Side-chain choices in a minibinder for an archaeal isoleucine patch enzyme

The target is an archaeal enzyme of the isoleucine patch superfamily (carbonic anhydrase/acetyltransferase), possibly a single domain of it. Its site spans strands, loops and a helical stretch, mixing hydrophobic and polar side chains.

Target sequence: MLYPFGDKKPSVPESTFIAETACVIGDVSIGEKSSIWFNSVVRGDRGKIIIGRGCNIQDSAVIHADESNVEIGNGVTIGHGCVMHGCLVKDNALIGMNATILHRAEIGESAIIGAGALVPPGHKIPANSVVFGIPCKHVRTTTEADLQIIKNTLKNYEELTEKYLKMKGKH

Starting binder, 66 residues: SPFLDSLTPRQRAEYDELMREMVAIAEVMREMFGDFSDEQFERHLKKGEDAVTKDYKAKVAAENAQ

Folding the sequences together gives this model.
Amino acid sequence: MLYPFGDKKPSVPESTFIAETACVIGDVSIGEKSSIWFNSVVRGDRGKIIIGRGCNIQDSAVIHADESNVEIGNGVTIGHGCVMHGCLVKDNALIGMNATILHRAEIGESAIIGAGALVPPGHKIPANSVVFGIPCKHVRTTTEADLQIIKNTLKNYEELTEKYLKMKGKH
Amino acid sequence: SPFLDSLTPRQRAEYDELMREMVAIAEVMREMFGDFSDEQFERHLKKGEDAVTKDYKAKVAAENAQ
């Protein structure tokens, strides 16, 4: 469901799937061929949220802009149950399920945030880094296998997006 | 391994923890994306191990240059 907040309302193209139980509120802009999955909350009520094209925001994710804007690039995967609060995420990053990314954190291009990790406020994760833990620390540089996993995930969710959009158009 | 034998106890404990964390990340990714044969997964793990070792060697070298 899309909700206004004051004079701001979500901007969502027809090619982007929003699950019926997802809530998108306020100053939110989403690019083409993205998807917001079931029970997710994307709330831009004190700050702006920009999500690029070809992103997937998996089930039960929380994305909130509160004084710090949220900016998510293109081809970003936000795993199930992630909490994203006032952060910058660059292209092709994979945020593992149940990770927490706090305000002013920056996630570099093609970085992998391991499942359940915490990225503290203001932390900057370099491009092509794999990090894990609470608080997160560098584990290793990404490999070609990691980049292929990121690409495959994006393709899988692109296909799911098309299927769910067709289902929404049927009665 | 000559590299592993050269590590202090603190460094070896740190390296071993990084290796365990790398395996945990890989196992979750396999669970999420489930198309790996056992042989494909072992190759993925081996590449990850090499990347941990390469990066840790660079970290130790940088520490010794200080």

All structures and outcomes here are computed, and experiments might show something different. Each mutant is built on the best design so far, the incumbent, and compared with it. Mutations always refer to the binder.

What does A61E do in helix 3?

Prediction: The rank is about the same, and the starting design stays. Neither alanine nor glutamate makes a lasting contact with the target.

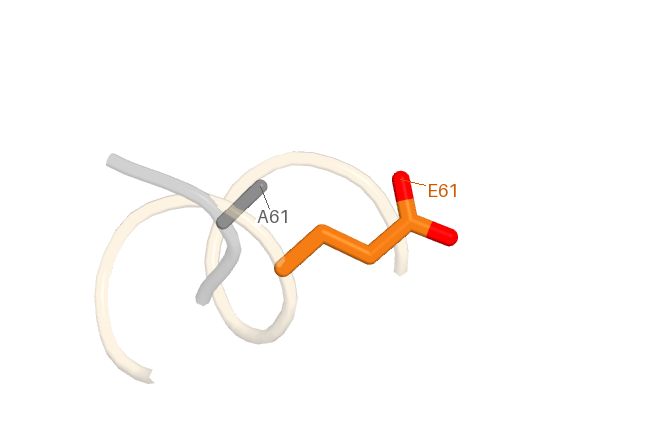
A61E, with the old side chain gray and the new one orange; target residues, blue in close-ups, are too distant to be drawn here. In every panel, a dashed line is a polar contact in that particular model; the description keeps to bonds found in a majority of the models.

How does M22R in helix 2 fare?

Prediction: It ranks far lower and is dropped. Methionine grazes target V139 and R140, while the arginine mutant cannot be placed reliably. Repulsion from R140 is a plausible cause, though there is no dependable structure to support it.

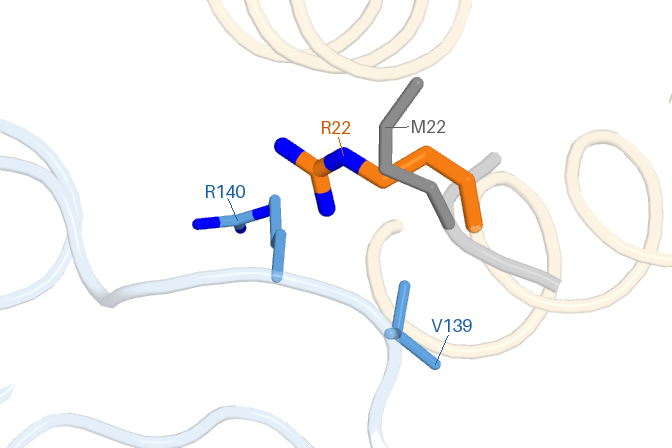
M22R beside target V139 and R140.

What follows from F33V+F36M, in helix 2 and the next loop?

Prediction: Predicted affinity increases, and this mutant becomes the incumbent. Valine keeps the phenylalanine's contact with target I149 but loses T153, and methionine only brushes I149, where binder F36 rested. Binder M29 gains target D146, and binder M32 shifts from target M97 to L94. Smaller side chains may let the binder settle more comfortably, but neither mutation can be credited alone.

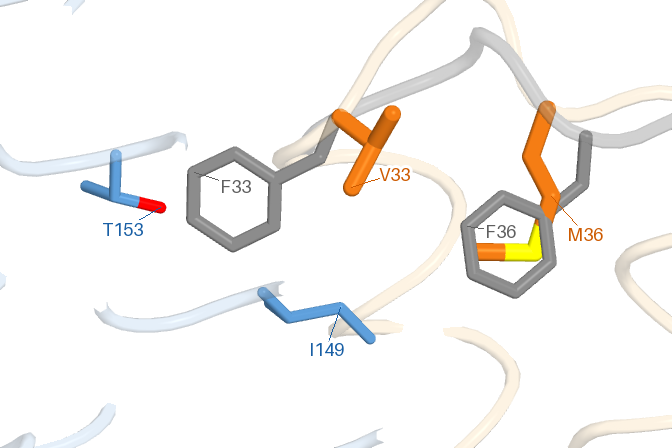
F33V+F36M with target I149 and T153.

How does M22N fare?

Prediction: The modelled interface improves greatly, and N22 is carried forward. In place of methionine's glancing contacts, asparagine forms a hydrogen bond with target R140. A short, neutral amide can accept such a bond without adding positive charge, which may explain the contrast with arginine.

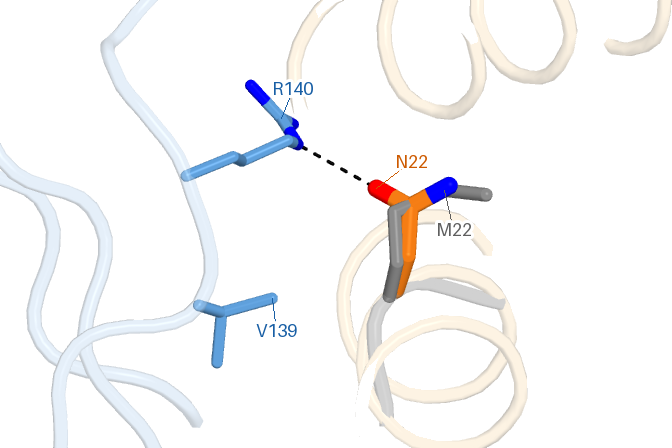
M22N beside target V139 and R140.

What happens with M29L+M32Q in helix 2?

Prediction: The rank hardly moves, so the incumbent stays. Leucine retains target I149 and trades I112 and D146 for L94. Position 32 moves from target L94 to M97, and binder K47 picks up target T143. The contacts rearrange without evident gain.

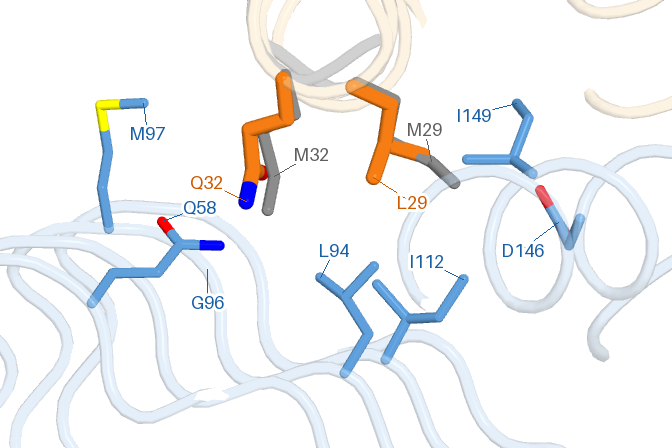
M29L+M32Q among target residues including L94, M97, I112, D146 and I149.

What is the effect of V28G in helix 2?

Prediction: This mutant ranks higher and takes over as incumbent. Valine lies against target A115, whereas glycine only skims M97. Elsewhere, binder A24 gains target F132 and binder M32 gains target G96. Glycine usually costs helix stability, but removing the side chain here may let the helix sit closer to the target.

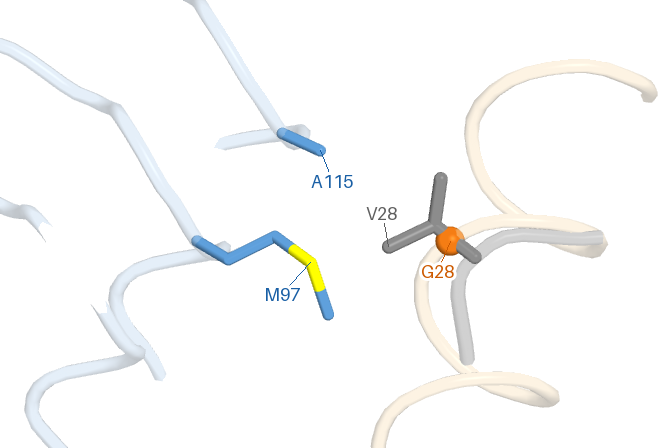
V28G near target M97 and A115.

Where does L18E+E31W, both in helix 2, rank?

Prediction: It ranks lower and is set aside. Leucine's packing against target V139 gives way to glutamate's faint contact with H138 and V139. Position 31 just grazes target M97 with either side chain. Lost hydrophobic contact at 18 is the likelier cause, though it is not tested alone.

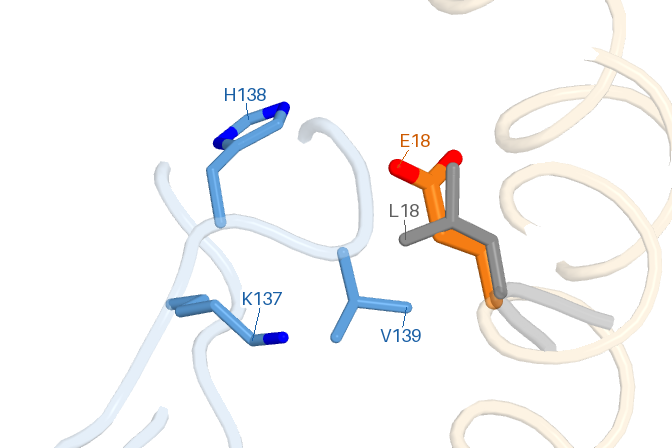
L18E with target K137, H138 and V139.

What does M32I+M36R change?

Prediction: Predicted affinity is essentially level, and neither mutation is kept. Isoleucine adds target M97 and T153 to methionine's contacts with L94 and G96. In the loop, the incumbent's M36 rests on target I149, but arginine finds no steady partner. The gain and loss may cancel, or both may matter little.

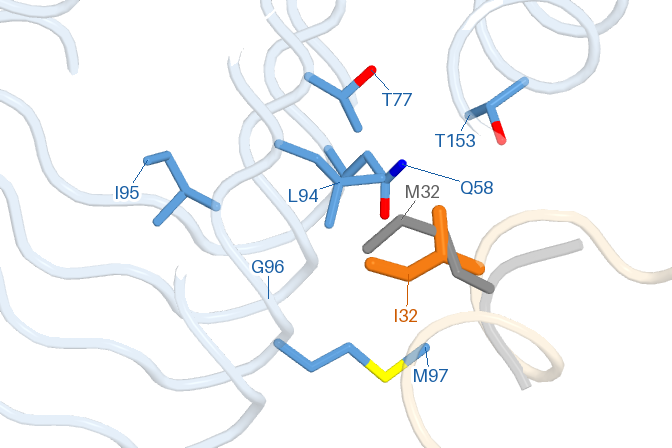
M32I among target residues including L94, G96, M97 and T153.

How does A24Q+V52T, in helices 2 and 3, compare?

Prediction: It roughly ties with the incumbent, which stays. Glutamine lies against target F132 as alanine does. Threonine exchanges valine's packing against target R140 for a hydrogen bond to the V139 backbone, while binder M36 loses target I149. A new hydrogen bond does not guarantee a better design.

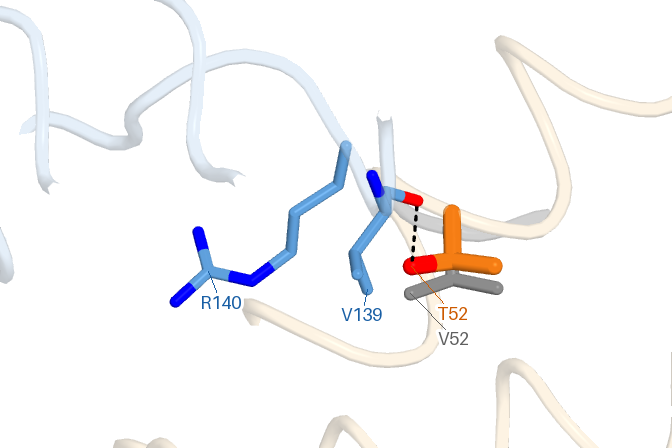
V52T beside target V139 and R140.

What comes of E21D+K47N, in helices 2 and 3?

Prediction: The modelled interface is about as good as before, and the incumbent holds. The shorter aspartate keeps target F132 and V139 but loses the salt bridge to K137. Asparagine, like lysine, contacts target A145. The salt bridge appears dispensable, at least in this pairing.

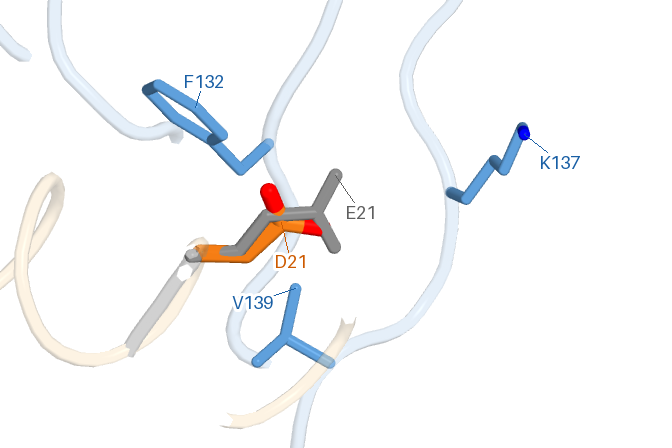
E21D with target F132, K137 and V139.

What does E31N do?

Prediction: The rank is little changed, so E31 remains. Both side chains merely brush target M97, suggesting a position at the edge of the interface.

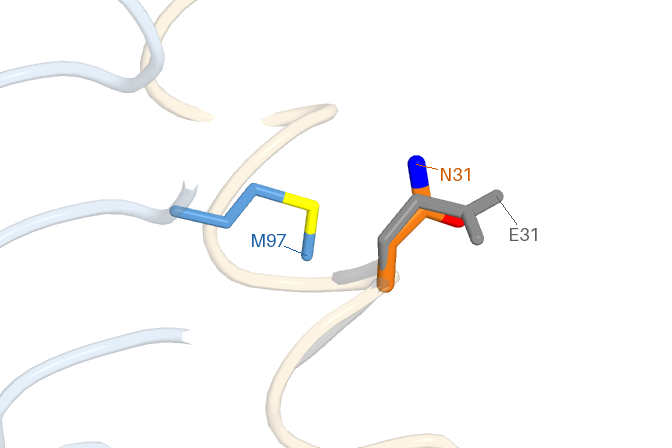
E31N near target M97.

What is the result of N22L+I25F in helix 2?

Prediction: Predicted affinity decreases sharply, and the pair is rejected. Leucine lies against target V139 and R140 but cannot make asparagine's hydrogen bond. Phenylalanine keeps target V130 and F132 and reaches I112 and G114, but leaves V139. Binder L18 and E21 also lose V139, and binder M32 loses target G96. The missing bond, a bulky ring displacing the helix, or both could be responsible.

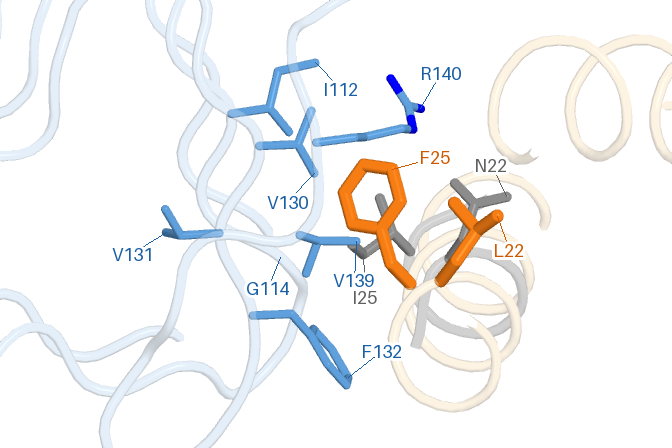
N22L+I25F among target residues including I112, V130, F132, V139 and R140.

How does M36Y in the loop fare?

Prediction: It ranks alongside the incumbent and is not adopted. Tyrosine makes only slight contact with target I149, where methionine packs, so close packing here seems to contribute little.

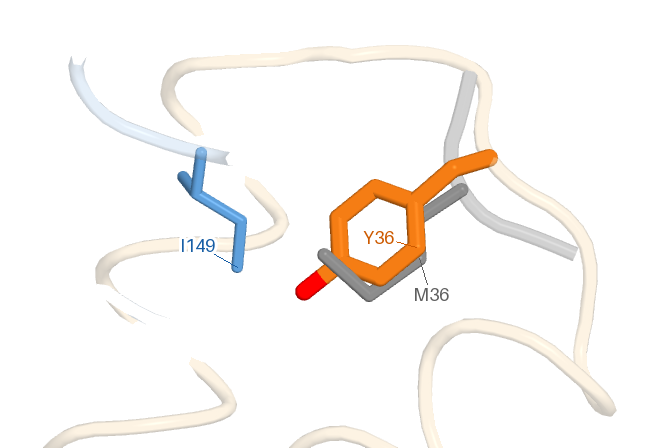
M36Y beside target I149.

What does M29L do alone?

Prediction: Predicted affinity holds about steady, and M29 is retained. Leucine keeps target I112 and I149 while swapping D146 for L94. Either hydrophobic side chain seems to suit this largely nonpolar patch.

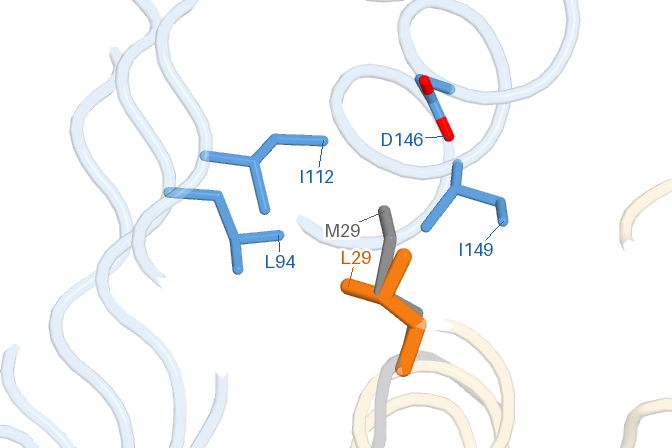
M29L with target L94, I112, D146 and I149.

What happens with I25N?

Prediction: The modelled interface deteriorates badly, so I25 stays. Isoleucine nestles against target V130, F132 and V139, whereas asparagine only skims I112, G114, V130, F132 and R140. A smaller, polar side chain probably leaves this hydrophobic surface poorly covered and gives up water without finding a bonding partner.

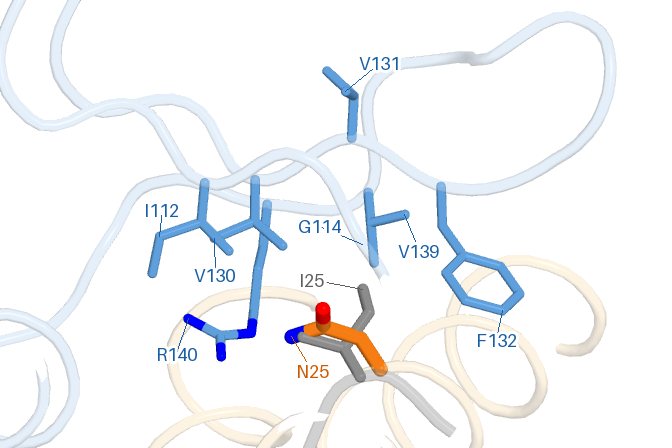
I25N among target residues including V130, F132 and V139.

Where does E21Y+M32Q rank?

Prediction: It is about level with the incumbent and is not kept. Tyrosine contacts target F132, K137 and V139 without glutamate's salt bridge, and binder E17 pairs with K137 instead. Glutamine replaces methionine's packing against target L94 and G96 with a hydrogen bond to Q58. The new interactions may offset those lost.

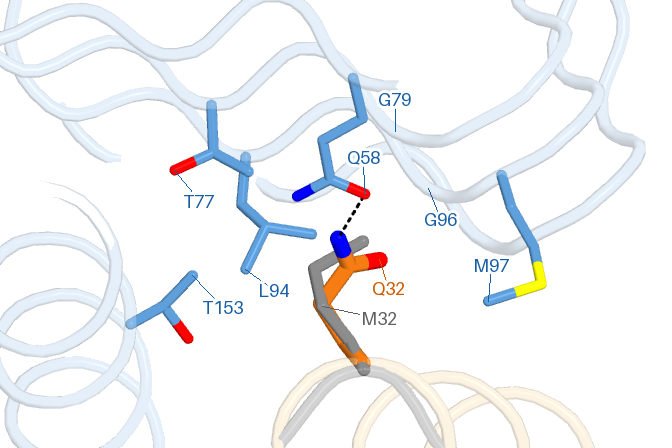
M32Q among target residues including Q58, L94 and G96.

What is the effect of D55E in helix 3?

Prediction: The rank scarcely shifts, and D55 remains. Both acids hydrogen-bond to target H138 and T141, including the T141 backbone, and lie against R140. The longer glutamate adds packing against T141, with no evident benefit.

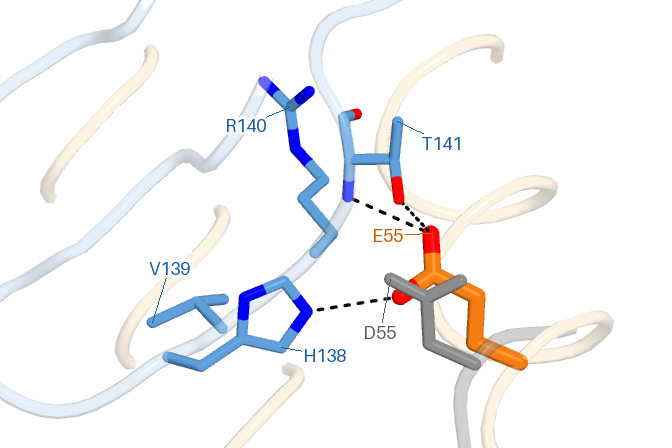
D55E with target H138, V139, R140 and T141.

How does L18P+K47R compare?

Prediction: Predicted affinity is lower, and the incumbent stands. Position 18 still contacts target V139 and position 47 still contacts target A145, so the contacts do not explain the drop. Proline may distort helix 2, although an effect of arginine cannot be excluded.

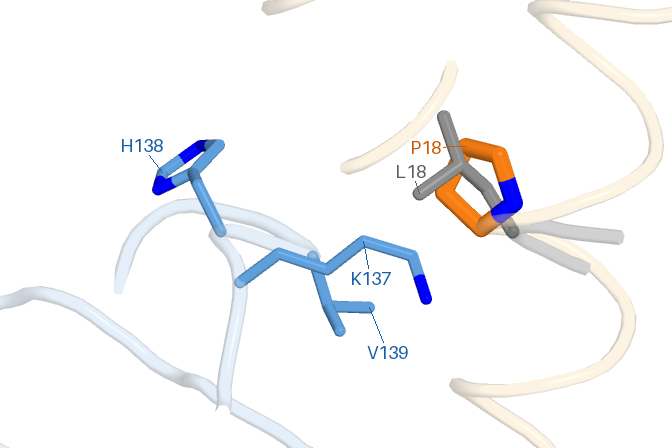
L18P near target K137, H138 and V139.

The best design of the series carries M22N+V28G+F33V+F36M. It ranks far higher than the start, and its interface is predicted with confidence.

Final sequence: SPFLDSLTPRQRAEYDELMRENVAIAEGMREMVGDMSDEQFERHLKKGEDAVTKDYKAKVAAENAQ

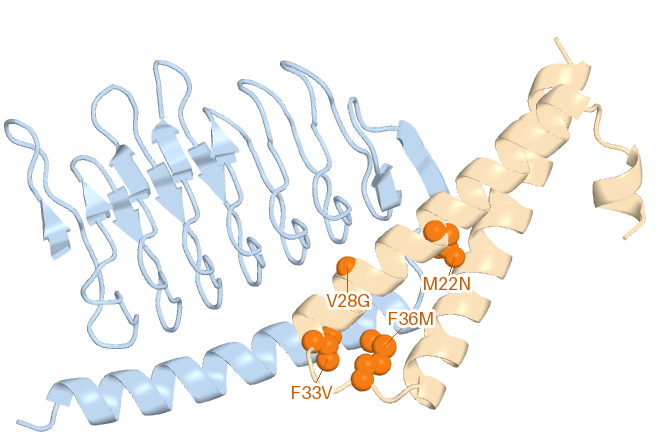
The final complex, with the target pale blue, the binder pale orange and the side chains that differ from the start as orange spheres.

For this target, the predictions favor isoleucine at binder position 25, against target V130, F132 and V139, and a short, neutral hydrogen-bond acceptor, asparagine, at 22 facing target R140. They prefer glycine to valine at 28, and valine with methionine to paired phenylalanines at 33 and 36, near target I149. Methionine or leucine serves at 29, and either acid at 55 maintains the bonds to target H138 and T141. Leucine at 18 looks worth keeping, though its replacements are tested only in pairs. Positions 21, 32 and 36 tolerate varied chemistry.

The predictions argue against arginine at 22 and asparagine at 25, against combining leucine at 22 with phenylalanine at 25, and, less certainly, against glutamate or proline at 18.